Engineer: The binder covers a patch of helix and loop on a DUF3990 domain-containing protein from Bacillus.

Target sequence: MLRAEDVKFDVTIIGFHGTLLEKAKKIIADKKFEFSEYRKDHWLGQGIYFFREDYHQAKAWALTKVKRQKENGAILKTILKVDKSSVLNLDARDDLIFFTEFKKEFVKYCTENKIKLSADPNVFRCTICDELPQEIKVIQRTFPGEGYFNGDLKEIDLVLHGVQVCVRDKSLIDFKQTNICGVVNYIPPIVSKNTKKRRKKRIFSNKE

Starting design, a 68-residue minibinder: MRLIEFLRSRGPTSFYEGLVAFLEWIREEGLEDASDEEIARLLKEVAREFGIERSENSLLEMYREQRR

Structure prediction before any mutation:
């Protein structure tokens, strides 16, 4: 299959990974990411997921874990150096064409061998990603992200999206360039019994 | 022939190629009626050849879907 650039040179990917603080500490101490539990519908197949150059999406992801687990969260930053030919960038048309041709060949192979494939698009995409050659070590794609500024950006037709990378080869992660760059504290819900005052008068006060 | 030796003789390069070879091996060894537990353990060996950590239940579900 033909890809747009088969010239070997390194690219640098800055990735942010949101998780629980104790898990992040363990990753750093052990110098090892553990893969997530297998899921048949991971967005880009099995691997370690980072938000590319997007600290705030990783923080938002950490926050969902903080709220669910009632534990502090953390954001890990890593710098990946990877050969350009090992990166499948599904935001690039030539790489998307390659992926489409790979999918067609995979489906033909499954049909010829009477292998059934899922009709669920998420499961189907995950399966195709997992079948990609091992020489493809990173898969990148833009997905709809949290729209912190969607209201303000909608007036000028700009929508904020998130770029994700799936690292299929754990050996790419250099722990000399991986550190905790942020902490998200769990803040228990406040049950206030100090609401001695009304309410609307405080809105216009300069004291609080 | 043992499963791993059979797989290597077919030379699969991906899990789904391994699955095709596995289903052929099952037929050749007459193991279509093997217990679900045995099938799941054997499929886990296939997955591990490709670096895949899947649960036995996930693999068994996939196998049963192929038999329908």

What does that surface offer?

Analyst: The target's helices present Phe106, Tyr109, Asn113, Thr127 and Glu131, and its loops add Tyr38, Lys40, Ile115, Lys116 and Leu117. All structures and outcomes here are model predictions, untested by experiment.

Engineer: Each round alters the parent, the best binder so far. What comes of Glu17 to Gln, Val20 to Ala, Leu43 to Met and Ser58 to Asp?

Analyst: The variant scores above the start and becomes the parent. In helix 2, Gln17 still rests on target Tyr109, and the smaller Ala20 keeps valine's contacts with Tyr109, Asn113 and Ile115. In helix 4, Asp58 packs against target Tyr38, which serine only grazed. Met43 makes no lasting contact. That added packing may help, but no substitution is isolated.

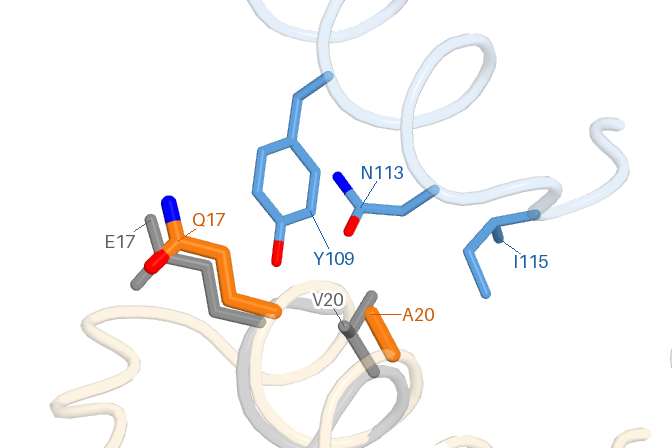
Val20 to Ala and Glu17 to Gln beside target Tyr109, Asn113 and Ile115, with old side chains gray, new ones orange and target residues blue. Each close-up shows one of several predicted models, with close polar atoms joined by dashes; the text follows the consensus of the predictions, so the two can differ.

Engineer: What about Tyr16 to Lys, Arg54 to Tyr and Gln66 to Phe?

Analyst: Computed binding drops sharply, leaving no reliable pose. The parent's Tyr16, in helix 2, nestles against target Phe106, Ile115, Leu117, Thr127 and Glu131. Lysine would put a charge in that largely nonpolar site, though the other substitutions also remove hydrogen-bonding side chains.

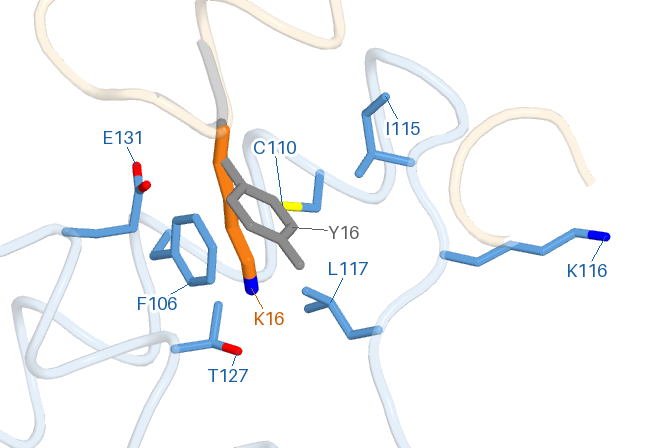
Tyr16 to Lys, overlaid on the parent's pose, near target Phe106, Ile115 and Leu117.

Engineer: And Phe15 to Tyr, Ala20 to Leu, Glu61 to Tyr and Gln66 to Arg?

Analyst: This set is predicted to be strongly deleterious, and its placement is uncertain. Tyrosine cannot keep the salt bridge from Glu61, in helix 4, to target Lys40. Leucine may also crowd alanine's site, and arginine may be repelled by target Lys116.

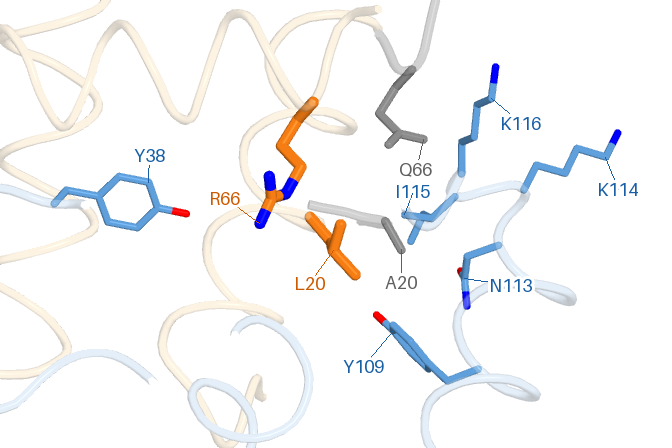
Ala20 to Leu and Gln66 to Arg with target Tyr109, Ile115 and Lys116.

Engineer: Suppose Tyr16 to Lys is paired with Gln66 to Ile?

Analyst: The pair scores far below the parent, without a dependable pose. Besides losing the aromatic ring, it gives up the hydrogen bond from Gln66, in helix 4, to the target's Lys116 backbone. Either loss could be responsible.

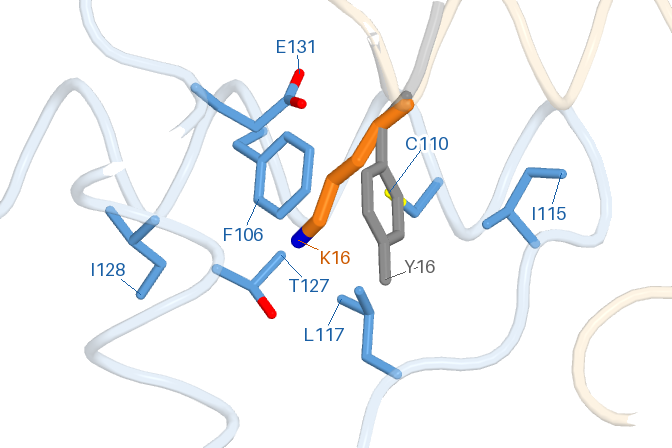
Tyr16 to Lys, overlaid on the parent's pose, near target Phe106, Leu117 and Thr127.

Engineer: How do Tyr16 to Met, Leu19 to Met, Arg54 to Phe and Glu61 to Tyr fare?

Analyst: The modelled interface deteriorates badly and has no settled arrangement. Flexible methionines may fit less snugly than Tyr16 and Leu19, which both lean on target Ile115. The polar links to target Tyr38 and Lys40 are also sacrificed.

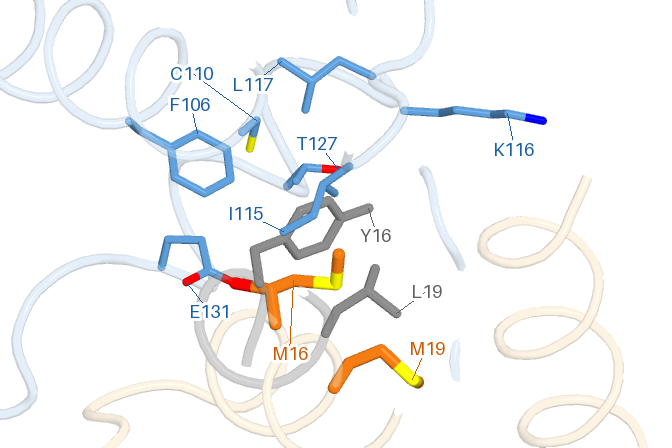
Tyr16 to Met and Leu19 to Met beside target Phe106, Ile115 and Leu117.

Engineer: What happens with Ser14 to Tyr and Arg54 to Ile?

Analyst: Computed binding goes down steeply, with no convincing placement. Both are loop residues that form hydrogen bonds in the parent, Ser14 to target Glu131 and Arg54 to target Tyr38. Tyrosine may be too long to replace serine, and isoleucine has no polar group.

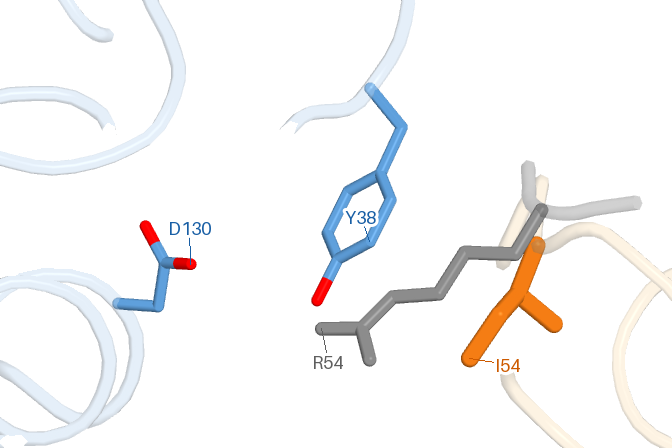
Arg54 to Ile, overlaid on the parent's pose, near target Tyr38 and Asp130.

Engineer: And Phe15 to His, Tyr16 to Trp and Gln66 to Tyr?

Analyst: They score well below the parent, and the pose is unresolved. Phe15 only brushes target Glu131, so suspicion falls more on the other substitutions. Aromatic character alone may not suffice at position 16, where tryptophan could fit differently.

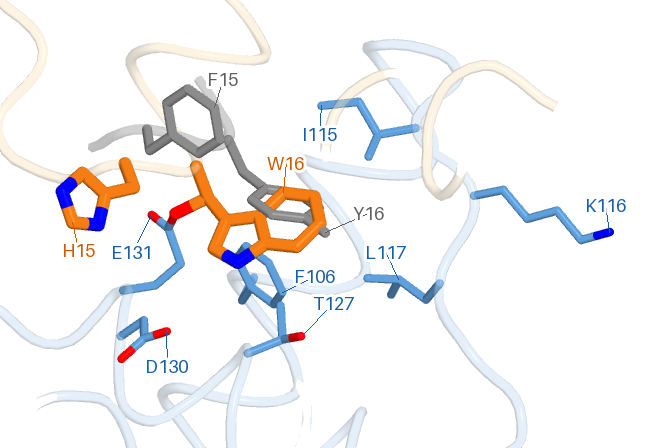
Tyr16 to Trp and Phe15 to His near target Phe106, Thr127 and Glu131.

Engineer: What of Gln17 to Lys, Ala20 to Val and Glu28 to Arg?

Analyst: The combination is predicted to be about neutral, so the parent stays. Lys17 keeps the contact with target Tyr109, plausibly through its hydrocarbon stem, and Val20 touches the same residues as alanine. Arg28, in helix 2, has no steady target partner, while Asp58 loses its packing on Tyr38.

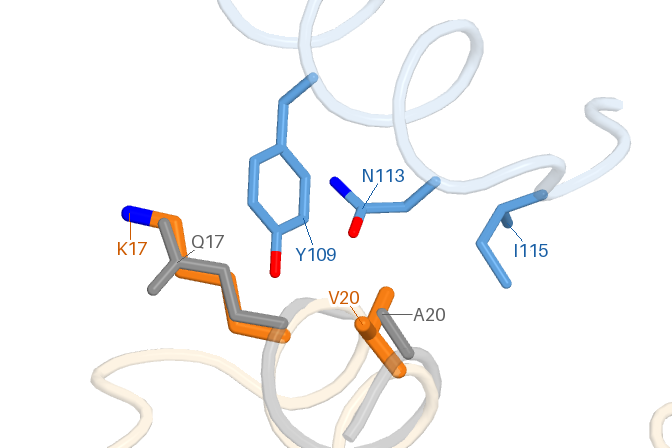
Ala20 to Val and Gln17 to Lys against target Tyr109, Asn113 and Ile115.

Engineer: How about Arg54 to Glu with Gln66 to Asn?

Analyst: The modelled interface deteriorates severely, and no trustworthy pose emerges. Glutamate reverses the charge beside target Tyr38. Asparagine keeps glutamine's amide but is shorter, so it may not reach the Lys116 backbone.

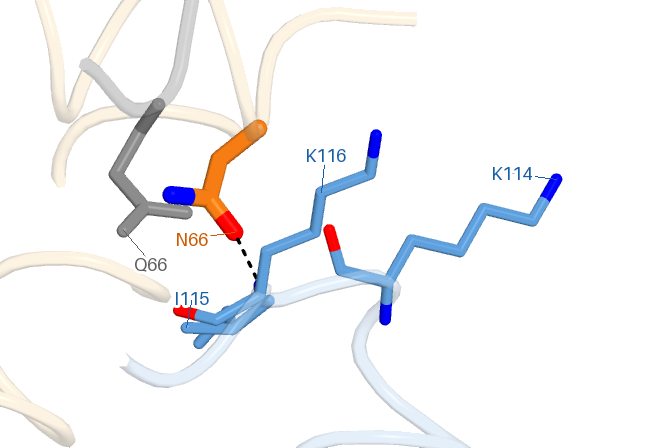
Gln66 to Asn beside target Lys114, Ile115 and Lys116.

Engineer: And Ser14 to Glu, Arg54 to Glu and Glu61 to Ile?

Analyst: Computed binding falls a long way, with the binder's position in doubt. The new glutamates could be repelled by target Glu131 and Asp130, and isoleucine forfeits the salt bridge to Lys40.

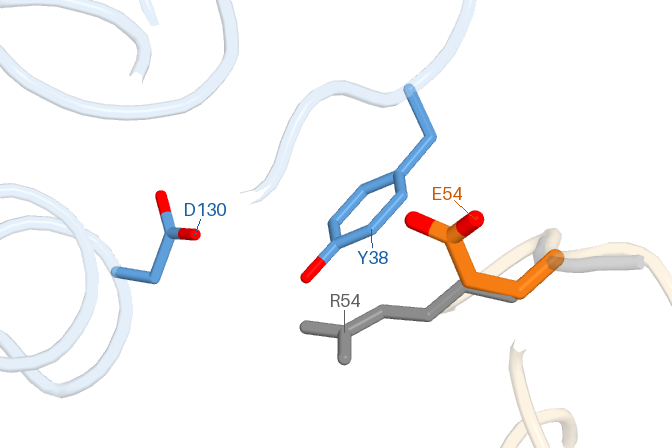
Arg54 to Glu, overlaid on the parent's pose, near target Tyr38 and Asp130.

Engineer: What follows from Ser14 to Arg, Gln17 to Ile, Ala20 to Met and Arg54 to Tyr?

Analyst: The variant scores far below the parent and finds no clear placement. Arginine might seem to suit target Glu131, but it is much bulkier than serine. Methionine likewise adds bulk near Tyr109, and the causes cannot be separated.

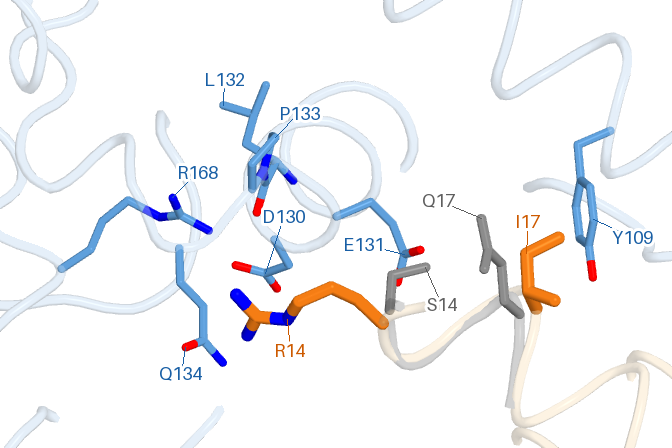
Ser14 to Arg and Gln17 to Ile, overlaid on the parent's pose, near target Glu131 and Tyr109.

Engineer: What about Ala20 to Ser, Leu23 to Lys and Glu65 to Asn?

Analyst: These are predicted to be highly deleterious, with no credible pose. Ala20 touches target Ile115 and Leu23 skims it, so polar replacements may suit that nonpolar neighbour poorly. Asn65 also removes a negative charge near target Lys40 and Lys116.

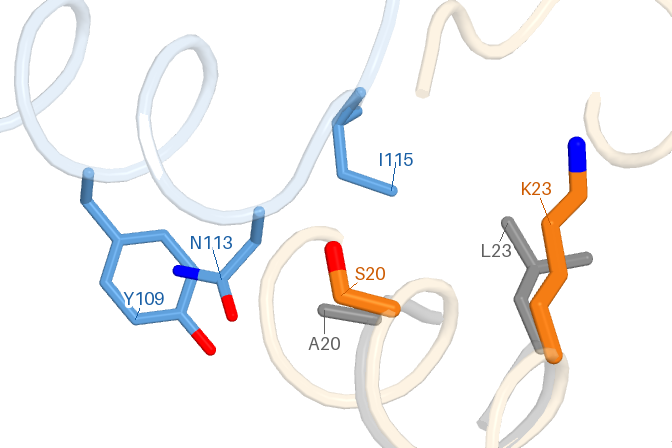
Ala20 to Ser and Leu23 to Lys, overlaid on the parent's pose, near target Tyr109, Asn113 and Ile115.

Engineer: And Glu28 to Arg with Phe50 to Met?

Analyst: Computed binding goes up, and both substitutions enter the parent. Neither position 28 nor position 50, in helix 3, touches the target consistently before or after, and Arg54 loses its hydrogen bond to Tyr38. The contacts do not explain this gain.

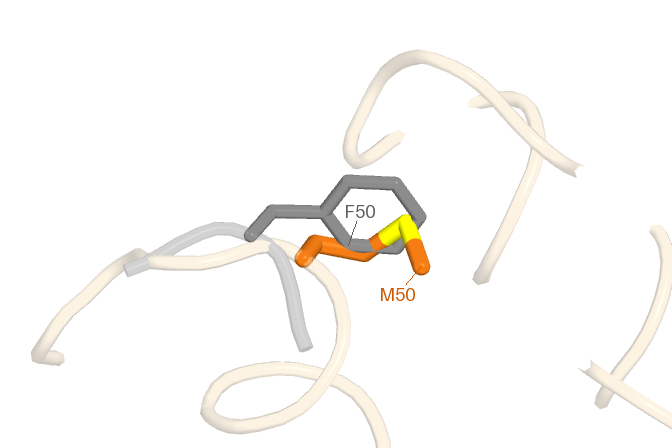
Phe50 to Met, with no target residue close enough to draw.

Engineer: How do Gln17 to Tyr, Asp58 to Trp and Gln66 to Trp turn out?

Analyst: They score far below the new parent, with no reliable arrangement. Large rings replace polar residues that touched target Tyr109, Tyr38 and Lys116, and may be hard to accommodate together.

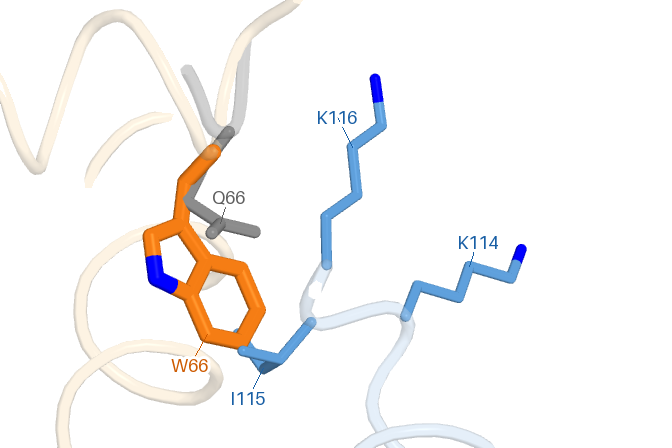
Gln66 to Trp, overlaid on the parent's pose, beside target Lys114, Ile115 and Lys116.

Engineer: And Gln17 to Phe with Asp58 to Trp?

Analyst: The modelled interface deteriorates greatly. Phe17 still lies against target Tyr109, and Trp58 adds a hydrogen bond to its packing on Tyr38. However, binder Phe15 loses its backbone hydrogen bond to Glu131, and Gln66 parts from Ile115. The rings may make local contacts at the expense of the overall fit.

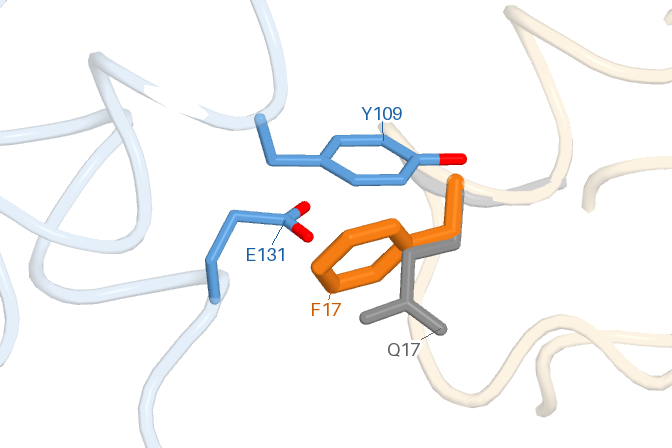
Gln17 to Phe near target Tyr109 and Glu131.

Engineer: What about Ala20 to Phe and Glu65 to Arg?

Analyst: Computed binding goes down heavily, and the pose is uncertain. Phenylalanine probably overfills alanine's space among target Tyr109, Asn113 and Ile115, although arginine also brings positive charge near Lys116.

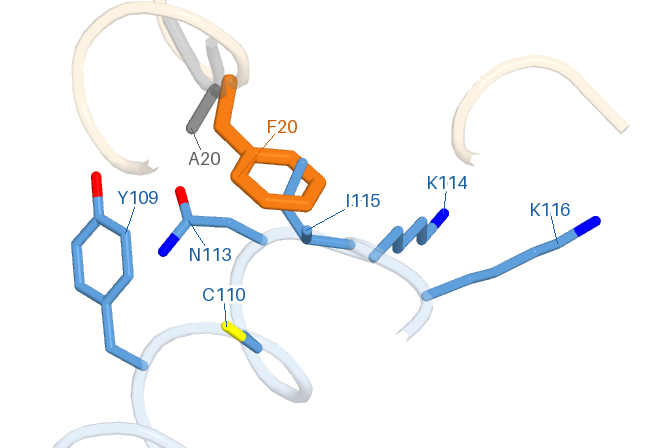
Ala20 to Phe, overlaid on the parent's pose, among target Tyr109, Asn113 and Ile115.

Engineer: And Ser14 to Ala with Phe15 to Val?

Analyst: The pair is predicted to be very deleterious and yields no firm placement. Alanine lacks the hydroxyl that serine offers target Glu131. Phe15 bonds to Glu131 through its backbone, which valine could in principle preserve, but a branched side chain may unsettle helix 2.

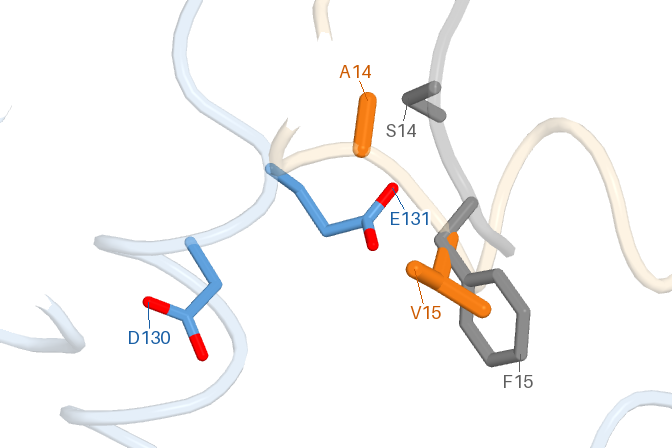
Ser14 to Ala and Phe15 to Val beside target Asp130 and Glu131.

Engineer: What comes of Leu7 to Val, Met62 to Leu and Arg68 to Ala?

Analyst: The modelled interface improves, and all three are kept. Val7 in helix 1 and Leu62 in helix 4, like their predecessors, make no lasting target contact. Ala68 retains the hydrogen bond to target Lys116, which uses the binder's backbone. Leu19 gains packing on Ile115 as Gln66 loses it, and Arg54 regains its bond to Tyr38. Removing a positive charge near Lys116 may contribute.

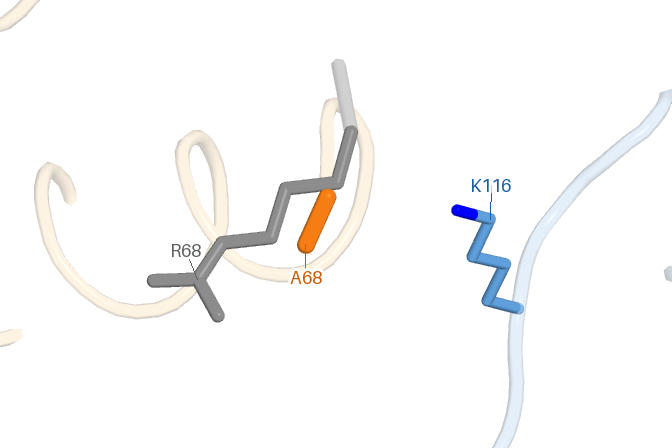
Arg68 to Ala beside target Lys116.

Engineer: Which design is best overall?

Analyst: That one, which scores far above the start and has a confidently predicted interface. It carries Val7, Gln17, Ala20, Arg28, Met43, Met50, Asp58, Leu62 and Ala68.

Final sequence: MRLIEFVRSRGPTSFYQGLAAFLEWIRREGLEDASDEEIARLMKEVAREMGIERSENDLLELYREQRA

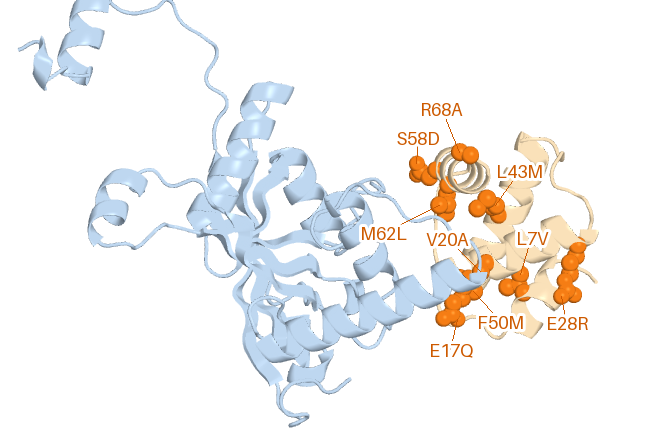
The final complex, with the target pale blue, the binder pale orange and side chains that differ from the start as orange spheres.

Engineer: So what does this target want from a binder?

Analyst: The predictions favor Tyr16 in the site around target Phe106, Ile115 and Leu117, supported by Leu19 and a small nonpolar residue, alanine or valine, at position 20. Glutamine suits position 17, against Tyr109. Around that centre, they favor Ser14 bonding to Glu131, Arg54 and Asp58 against Tyr38, Glu61 and Glu65 forming salt bridges with Lys40, and Gln66 reaching the Lys116 backbone. Position 68 can be small because its backbone makes the bond.

They disfavor replacing Ser14, Tyr16, Arg54 or Gln66, putting large rings at 17, 20 or 58, and removing the acids facing Lys40. Since substitutions always come in groups, these preferences are inferences about each position.